Client: Which surface does my minibinder cover? The target is a universal stress protein from Streptomycetaceae: MSDATTRYVAVGYDGSPSAGLALDWAADEAALRGCALRIGHAWEHAPDRVPGPAVPEPAPAPTPGPAMPEPDEPQVPGPAVPQPAQPPGASRQAVDSLLTEARERAAARHPGLDATTAVLTDSPVHGLLRMSADAELLVVGSRGQGRFVSLMLGSVSHAVATYAEVPVAVVRPGEAERPAETSGPVVIGVAPDEPPEPVMFAFAEAERRGVGLEAVRSWTYPQVYPGHRGVSPAEEARRDREEAEDLDKALADGRASHPDVRVTTSVGLAEPAAALVAASRRAGLVVVGARRKRGRMSMPLGIVSQRVLHHGLCPVIVVPV

The starting binder is: SSLMERQFLVMKKAFIAFDKALINGGTREDFLAIRDEFIEKAKNIEDFEDLKENIEDMAEEFM

Computed backbone of the complex, before any changes:
């Protein structure tokens, strides 16, 4: 009997307030799913002689390439002042204390929860992707140990949401640190030709939470220049009907698999990301798909999903397809 | 890998620039200028033609 059969929710933890909210949310989710919780911390300056208990799935192998600039590089470094040899980042003892704190926090919140920890020795992105390779869900905060409150979404969280092959939940601070998840619906954004995976995920989550599902489909009105002309009310009504029919098709399998989930639909002329961001004010969570183009190099998330990740007012889950 | 991270960073910064322009009521000319700026920034990155195409596609999605 191996741990490879254990169901789990994975969460990244760096001790920041944002990571603490993500940890609480992940613990609640793992308890709701009846599965384990795995808490990972990427030790950025970890020596290679301390391997983390990572899942042995092949993450995309890091290619040793030429030196690259640091992400989010600040202004030109100061004059060539000799700098002392930089020590490793946090000591191993500090990392162990951080993870003990996280495990104790999860256990206090859910005493029966099977919570374990891992030190990740890869880069933060690769470490989290590797630890979560067989997870039902990877949970991250909206920010890491960032220095500026004005940043939208931290680079690690954005990259993980873009590249993970499992669903990723991005949890953000809010005035209501209160769990609105028990009171608000699950919202699913359904684009044209939406694959089934995000829709099925949203239905399962709504059922698990005992809440309704709101499916949102938006269509836009192209601008016509010069001599701009609107679409007649009859043409708008026809377009609404066509989009509603497409939405009903996209929901059919979810309704059949989850007949007790109460579904409402919202179809109309709206910019899709704005509609989902507005819905996020009342939602317990918002689900979007990872829209990727085929090709030699995978395109990052589509702009609707990225805008919802950056501007949403509740947890946002990106489901890969 | 460090290549994936560099490509991702360019695309993230491009997204942030386009999103700011959208919020501020940017014109088509603003989006085209941002596109061209980020194509120039991407010229020395491996797999430039794919990265360029992704930047162009992103600009079209905003316009």
């Amino acid at each position: 009997m191996s741990d490879a059969t254990t169901r789990y929710v994975a969460v990244g933890y760096d001790g920041s307030p944002s990571a603490g909210l993500a940890l609480d949310w992940a613990a609640d989710e793992a308890a709701l799913r009846g599965c384990a919780l795995r808490i990972g911390h990427a030790w950025e300056h970890a020596p290679d002689r301390v391997p983390g208990p990572a899942v042995p799935e092949p993450a995309p192998a890091p290619t040793p390439g030429p030196a690259m600039p640091e992400p989010d590089e600040p202004q030109v470094p100061g004059p060539a002042v000799p700098q002392p040899a930089q020590p490793p980042g946090a000591s191993r003892q500090a990392v162990d204390s951080l993870l003990t704190e996280a495990r104790e926090r999860a256990a206090a919140r859910h005493p029966g929860l099977d919570a374990t920890t891992a030190v990740l020795t890869d880069s933060p992105v690769h470490g989290l992707l590797r630890m979560s390779a067989d997870a039902e869900l990877l949970v991250v905060g909206s920010r890491g140990q960032g220095r500026f409150v004005s940043l939208m979404l931290g680079s690690v969280s954005h990259a993980v949401a873009t590249y993970a092959e499992v669903p990723v939940a991005v949890v953000r601070p809010g005035e209501a640190e209160r769990p609105a998840e028990t009171s608000g619906p699950v919202v699913i954004g359904v684009a044209p030709d939406e694959p089934p995976e995000p829709v099925m995920f949203a239905f399962a989550e709504a059922e698990r939470r005992g809440v309704g599902l709101e499916a949102v489909r938006s269509w836009t009105y192209p601008q016509v220049y010069p001599g701009h002309r609107g679409v007649s009310p009859a043409e708008e009504a026809r377009r609404d009907r066509e989009e509603a029919e497409d939405l009903d098709k996209a929901l059919a399998d979810g309704r059949a698999s989850h007949p007790d989930v109460r579904v409402t639909t919202s179809v109309g002329l709206a910019e899709p990301a704005a509609a989902l961001v507005a819905a996020s004010r009342r939602a317990g969570l918002v689900v979007v798909g990872a829209r990727r183009k085929r090709g030699r190099m995978s395109m990052p998330l589509g702009i609707v999903s990225q805008r919802v990740l950056h501007h949403g007012l509740c947890p946002v889950i990106v489901v890969p397809v | 890998s460090s290549l994936m991270e560099r490509q991702f960073l360019v695309m993230k910064k491009a997204f942030i620039a386009f999103d700011k322009a959208l919020i501020n009521g940017g014109t088509r000319e603003d989006f085209l200028a941002i596109r061209d700026e980020f194509i120039e920034k991407a010229k020395n990155i491996e797999d430039f033609e794919d990265l360029k195409e992704n930047i162009e596609d992103m600009a079209e999605e905003f316009m």

Consultant: Its first helix lies across target residues H158 to Y163 and Q306 to H311, while its third meets K293, M299 and I303. Residues numbered above 100 are always the target's, and mutations are always the binder's. However plausible, these structures and binding effects are computed, not measured.

Client: Take S to E at position 1, L to E at 9 and M to I at 58. S1 grazes the target, L9 is free, and M58 rests on I303. Will this mutant engage more strongly?

Consultant: No, less strongly, by prediction. I58 adds M299, but the binder shifts and K12 loses its hydrogen bond to the L153 backbone, perhaps outweighing that gain.

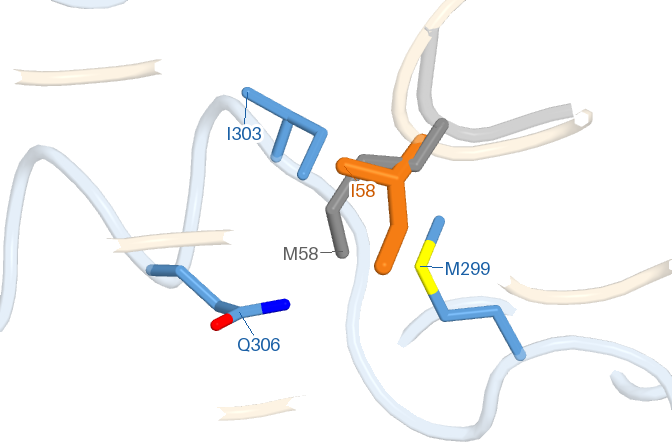
M to I at position 58 near M299 and I303, with the old side chain gray, the new orange and target residues blue. Here and below, any dashes link polar atoms that lie close in one sampled model; the discussion ignores those that don't recur across predictions.

Client: Might R to L at position 6, F to G at 8, D to H at 19 and E to F at 61 bind more poorly? R6 is free, F8 covers H158, A159, T162 and Y163, D19 bonds to R307 and H311, and E61 to I303's backbone.

Consultant: Yes, far poorer binding is expected, with no reliable pose. Losing both an aromatic ring and a salt bridge is a likely cause.

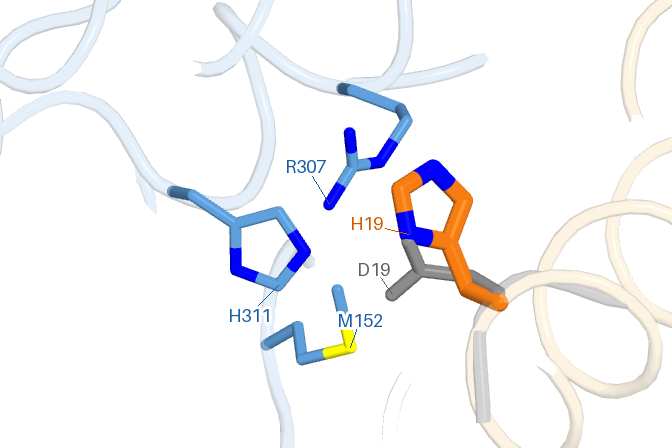
D to H at position 19, overlaid on the baseline pose near R307 and H311.

Client: How do E to R at position 5, F to K at 8 and I to F at 23 alter recognition? E5 brushes S123 and H126, F8 meets Y163, and I23 skims R307 and H311.

Consultant: Predicted recognition worsens sharply, and placement is uncertain. Charged, flexible lysine probably replaces a flat ring badly.

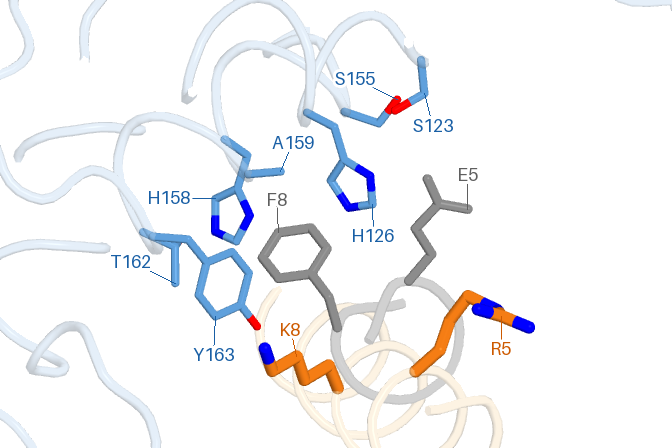
F to K at position 8 and E to R at 5, near H126, H158 and Y163.

Client: Will E to Y at position 5, Q to K at 7, F to W at 15 and L to M at 22 strengthen engagement? E5 grazes H126, Q7 grazes M297, F15 lies against Q306, R307 and H310, and L22 against R307.

Consultant: No, it should be much weaker. No dependable pose emerges; tryptophan may be too bulky for F15's site.

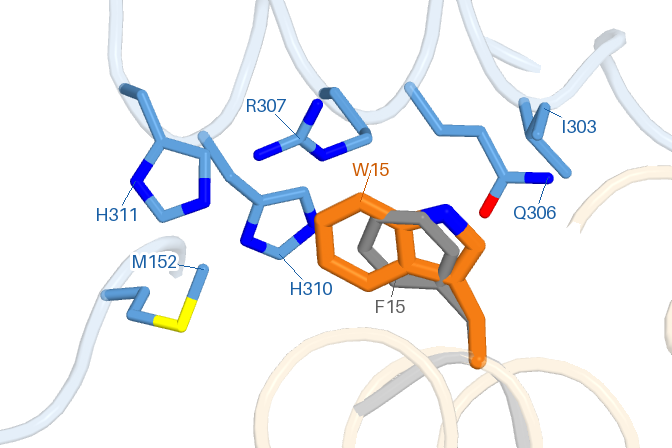
F to W at position 15, overlaid on the baseline pose near Q306, R307 and H310.

Client: Might S to A at position 2, F to I at 15 and L to F at 22 weaken binding? S2 has no steady partner; F15 and L22 share R307.

Consultant: Yes, much poorer binding is expected, without a settled pose. Branched isoleucine may not reproduce the ring's broad contact.

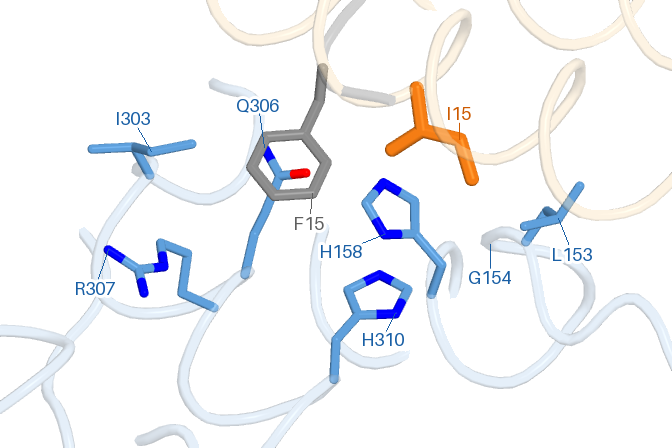
F to I at position 15, near Q306, R307 and H310.

Client: How does recognition respond to R to K at position 6, Q to R at 7 and F to H at 8? R6 is free, Q7 skims M297, and F8 sits against H158 and Y163.

Consultant: It is predicted to be about unchanged, so the baseline stays. H8 keeps most of the packing and hydrogen-bonds to H158 and Y163, suggesting a polar ring also fits.

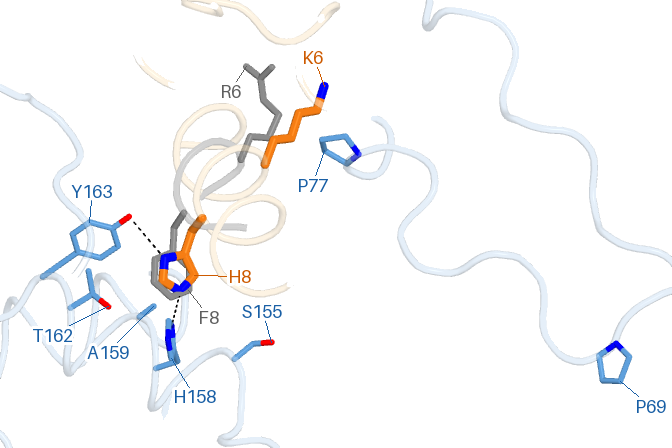
F to H at position 8 and R to K at 6, with H158 and Y163.

Client: Will F to W at position 8, K to R at 12 and F to S at 15 tighten engagement? F8 contacts Y163, K12 bonds to L153 and S155, and F15 contacts H310.

Consultant: No, modelled engagement is far weaker, with no trustworthy pose. Tryptophan might crowd its site, while serine leaves F15's underfilled.

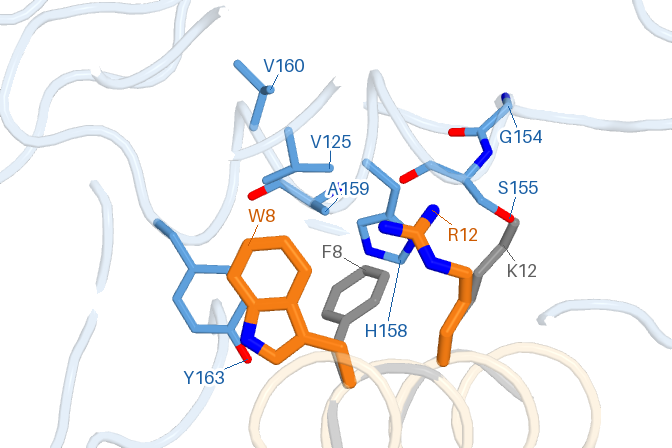
F to W at position 8 and K to R at 12, overlaid on the baseline pose near S155, H158 and Y163.

Client: Might K to Y at position 12, L to H at 22, N to D at 54 and F to L at 62 bind more poorly? The old residues touch L153 and S155, R307, M299, and I303, respectively.

Consultant: No; it is predicted to bind better and becomes the baseline. Y12 keeps the L153 backbone bond and lies along G154, S155 and H158. D54 forms salt bridges with K293 and R296, and L62 reaches R307 as H22 withdraws. Charge pairing plausibly helps, though no mutation is isolated.

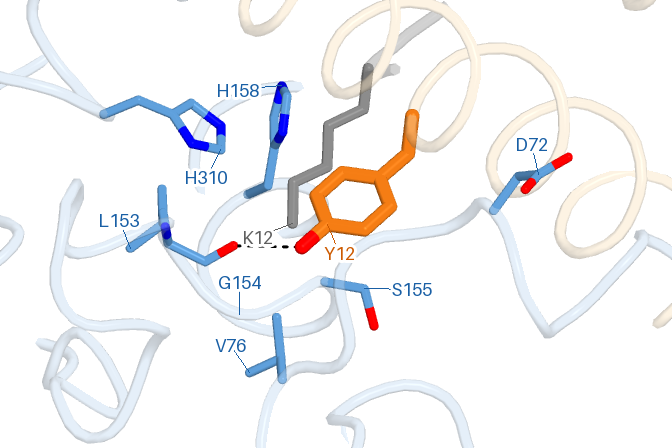
K to Y at position 12, near L153, G154, S155 and H158.

Client: How do L to Y at position 9, D to E at 54, E to D at 61 and L to V at 62 affect recognition? L9 is free, D54 pairs with K293 and R296, and E61 and L62 touch I303.

Consultant: Computed recognition worsens greatly. Y9 stays free and D61 keeps I303, but E54 loses both salt bridges and V62 leaves I303. Side-chain length seems to matter alongside charge.

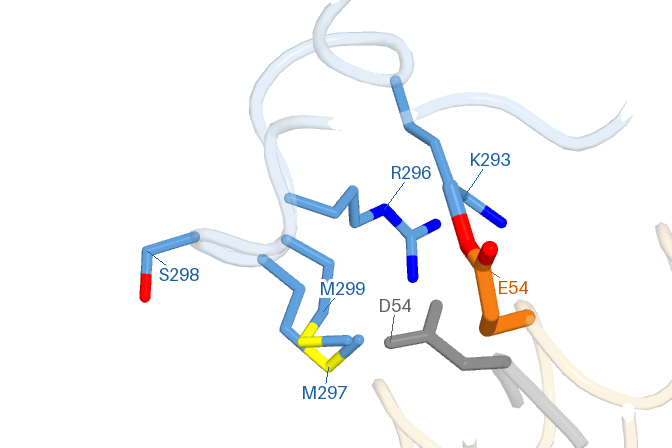
D to E at position 54, near K293 and R296.

Client: Will F to Y at position 15, I to A at 16 and L to A at 62 strengthen engagement? F15 meets H310, I16 meets M152, and L62 meets I303 and R307.

Consultant: No, far weaker engagement is predicted, and the pose is unresolved. The alanines probably sacrifice packing, and tyrosine's hydroxyl may not fit.

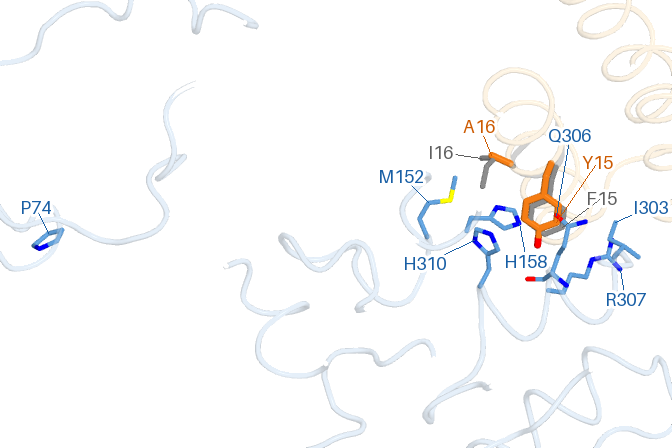
F to Y at position 15 and I to A at 16, near M152, R307 and H310.

Client: Might S to M at position 1, F to H at 8 and I to E at 23 impair binding? S1's backbone now bonds to H126, F8 contacts H158 and Y163, and I23 grazes H311.

Consultant: No; better binding is expected, making this the baseline. E23 forms a salt bridge with R307, and H8 hydrogen-bonds to H158 and the A159 backbone. M1 is free, but S2 and E5 gain bonds to H126 and S123. Since the earlier H8 mutant changed little, E23 may contribute more, though that is unproven.

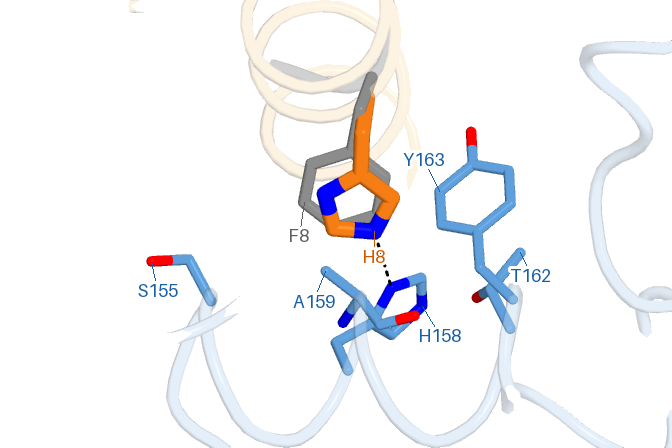
F to H at position 8, near H158, A159, T162 and Y163.

Client: How do M to F at position 4, I to V at 16 and H to L at 22 change recognition? M4 rests on Y163, I16 brushes L151 and H310, and H22 brushes E271 and R307.

Consultant: Predicted recognition worsens markedly. F4 adds V125 and H126, and L22 meets R307, but V16 loses contact. The binder shifts, separating S2 and E5 from their H126 interactions and Y12 from G154, so extra bulk may displace useful contacts.

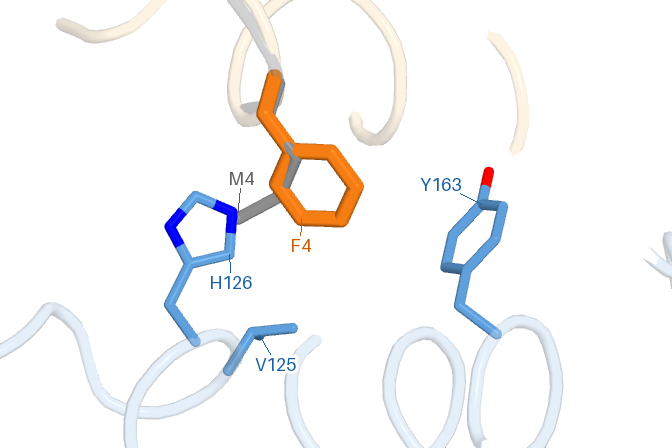
M to F at position 4 near V125, H126 and Y163, with the old binder laid onto the new pose.

Client: Will Y to R at position 12, F to N at 15, D to V at 54 and D to Y at 57 strengthen engagement? Y12 bonds to L153, F15 touches H310, and both aspartates pair with K293.

Consultant: No, it should be far weaker, with no credible placement. Removing two rings and two acids probably undermines both contacting helices.

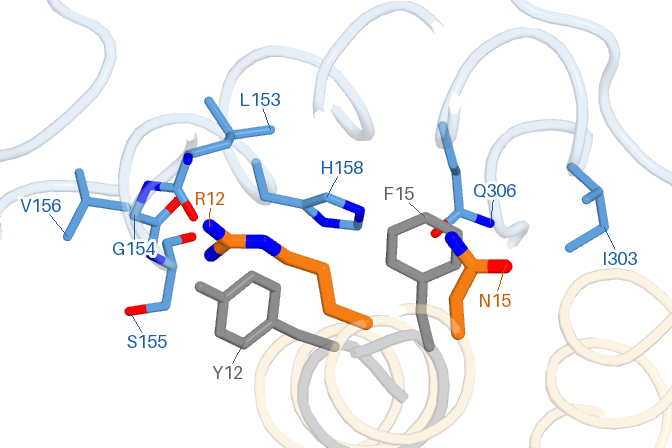
Y to R at position 12 and F to N at 15, overlaid on the baseline pose near L153, H158 and Q306.

Client: Might Y to R at position 12, F to Y at 15, E to A at 23 and D to R at 54 bind more poorly? Y12 lies on H158, F15 and E23 contact R307, and D54 pairs with K293 and R296.

Consultant: Yes, far poorer binding is expected. The pose is uncertain, but R54 could repel that basic loop, and alanine cannot form a salt bridge.

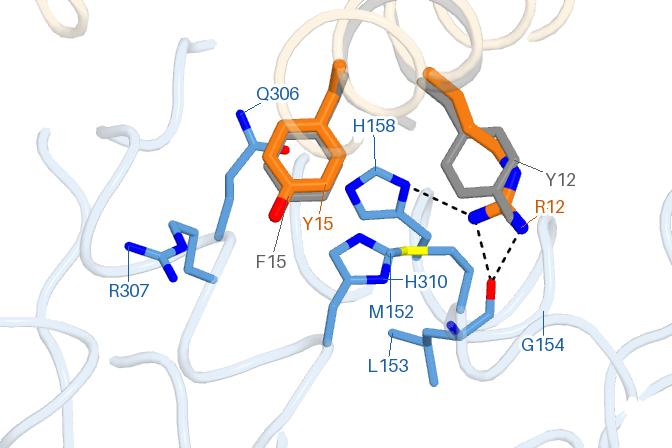
Y to R at position 12 and F to Y at 15, near L153, H158 and H310.

Client: How do E to L at position 5, F to Q at 15, E to D at 23 and L to F at 62 alter recognition? E5 bonds to S123, F15 and E23 contact R307, and L62 touches I303.

Consultant: Modelled recognition worsens severely, leaving no clear pose. Losing F15's ring is a plausible cause, though the other mutations may share the blame.

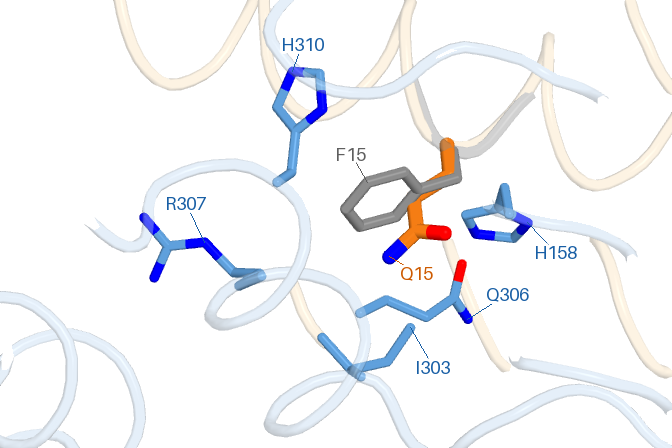
F to Q at position 15, overlaid on the baseline pose near Q306, R307 and H310.

Client: Which design comes out best?

Consultant: The one carrying M1, H8, Y12, H22, E23, D54 and L62, predicted to bind far better than the start: MSLMERQHLVMYKAFIAFDKAHENGGTREDFLAIRDEFIEKAKNIEDFEDLKEDIEDMAEELM

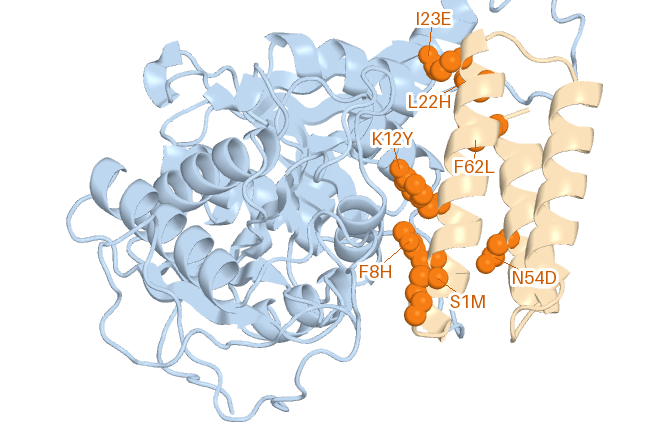
The final complex, with the target pale blue, the binder pale orange and mutated side chains as orange spheres.

Client: What does this target want from a binder?

Consultant: The predictions favor rings along the first helix: histidine or phenylalanine at 8 against H158 and Y163, tyrosine at 12 beside L153, and phenylalanine at 15 against Q306, R307 and H310. Acids face the basic patches, with D19 and E23 at R307, and D50, E53, D54 and D57 at the K293 and R296 loop. M58, E61 and L62 cover I303, while S2 and E5 meet H126.

They argue against replacing F15, adding bulk at 4, putting glycine, lysine or tryptophan at 8 or arginine at 12, shrinking L62, and lengthening D54 or reversing its charge. Every mutant combines several mutations, so each preference remains an inference.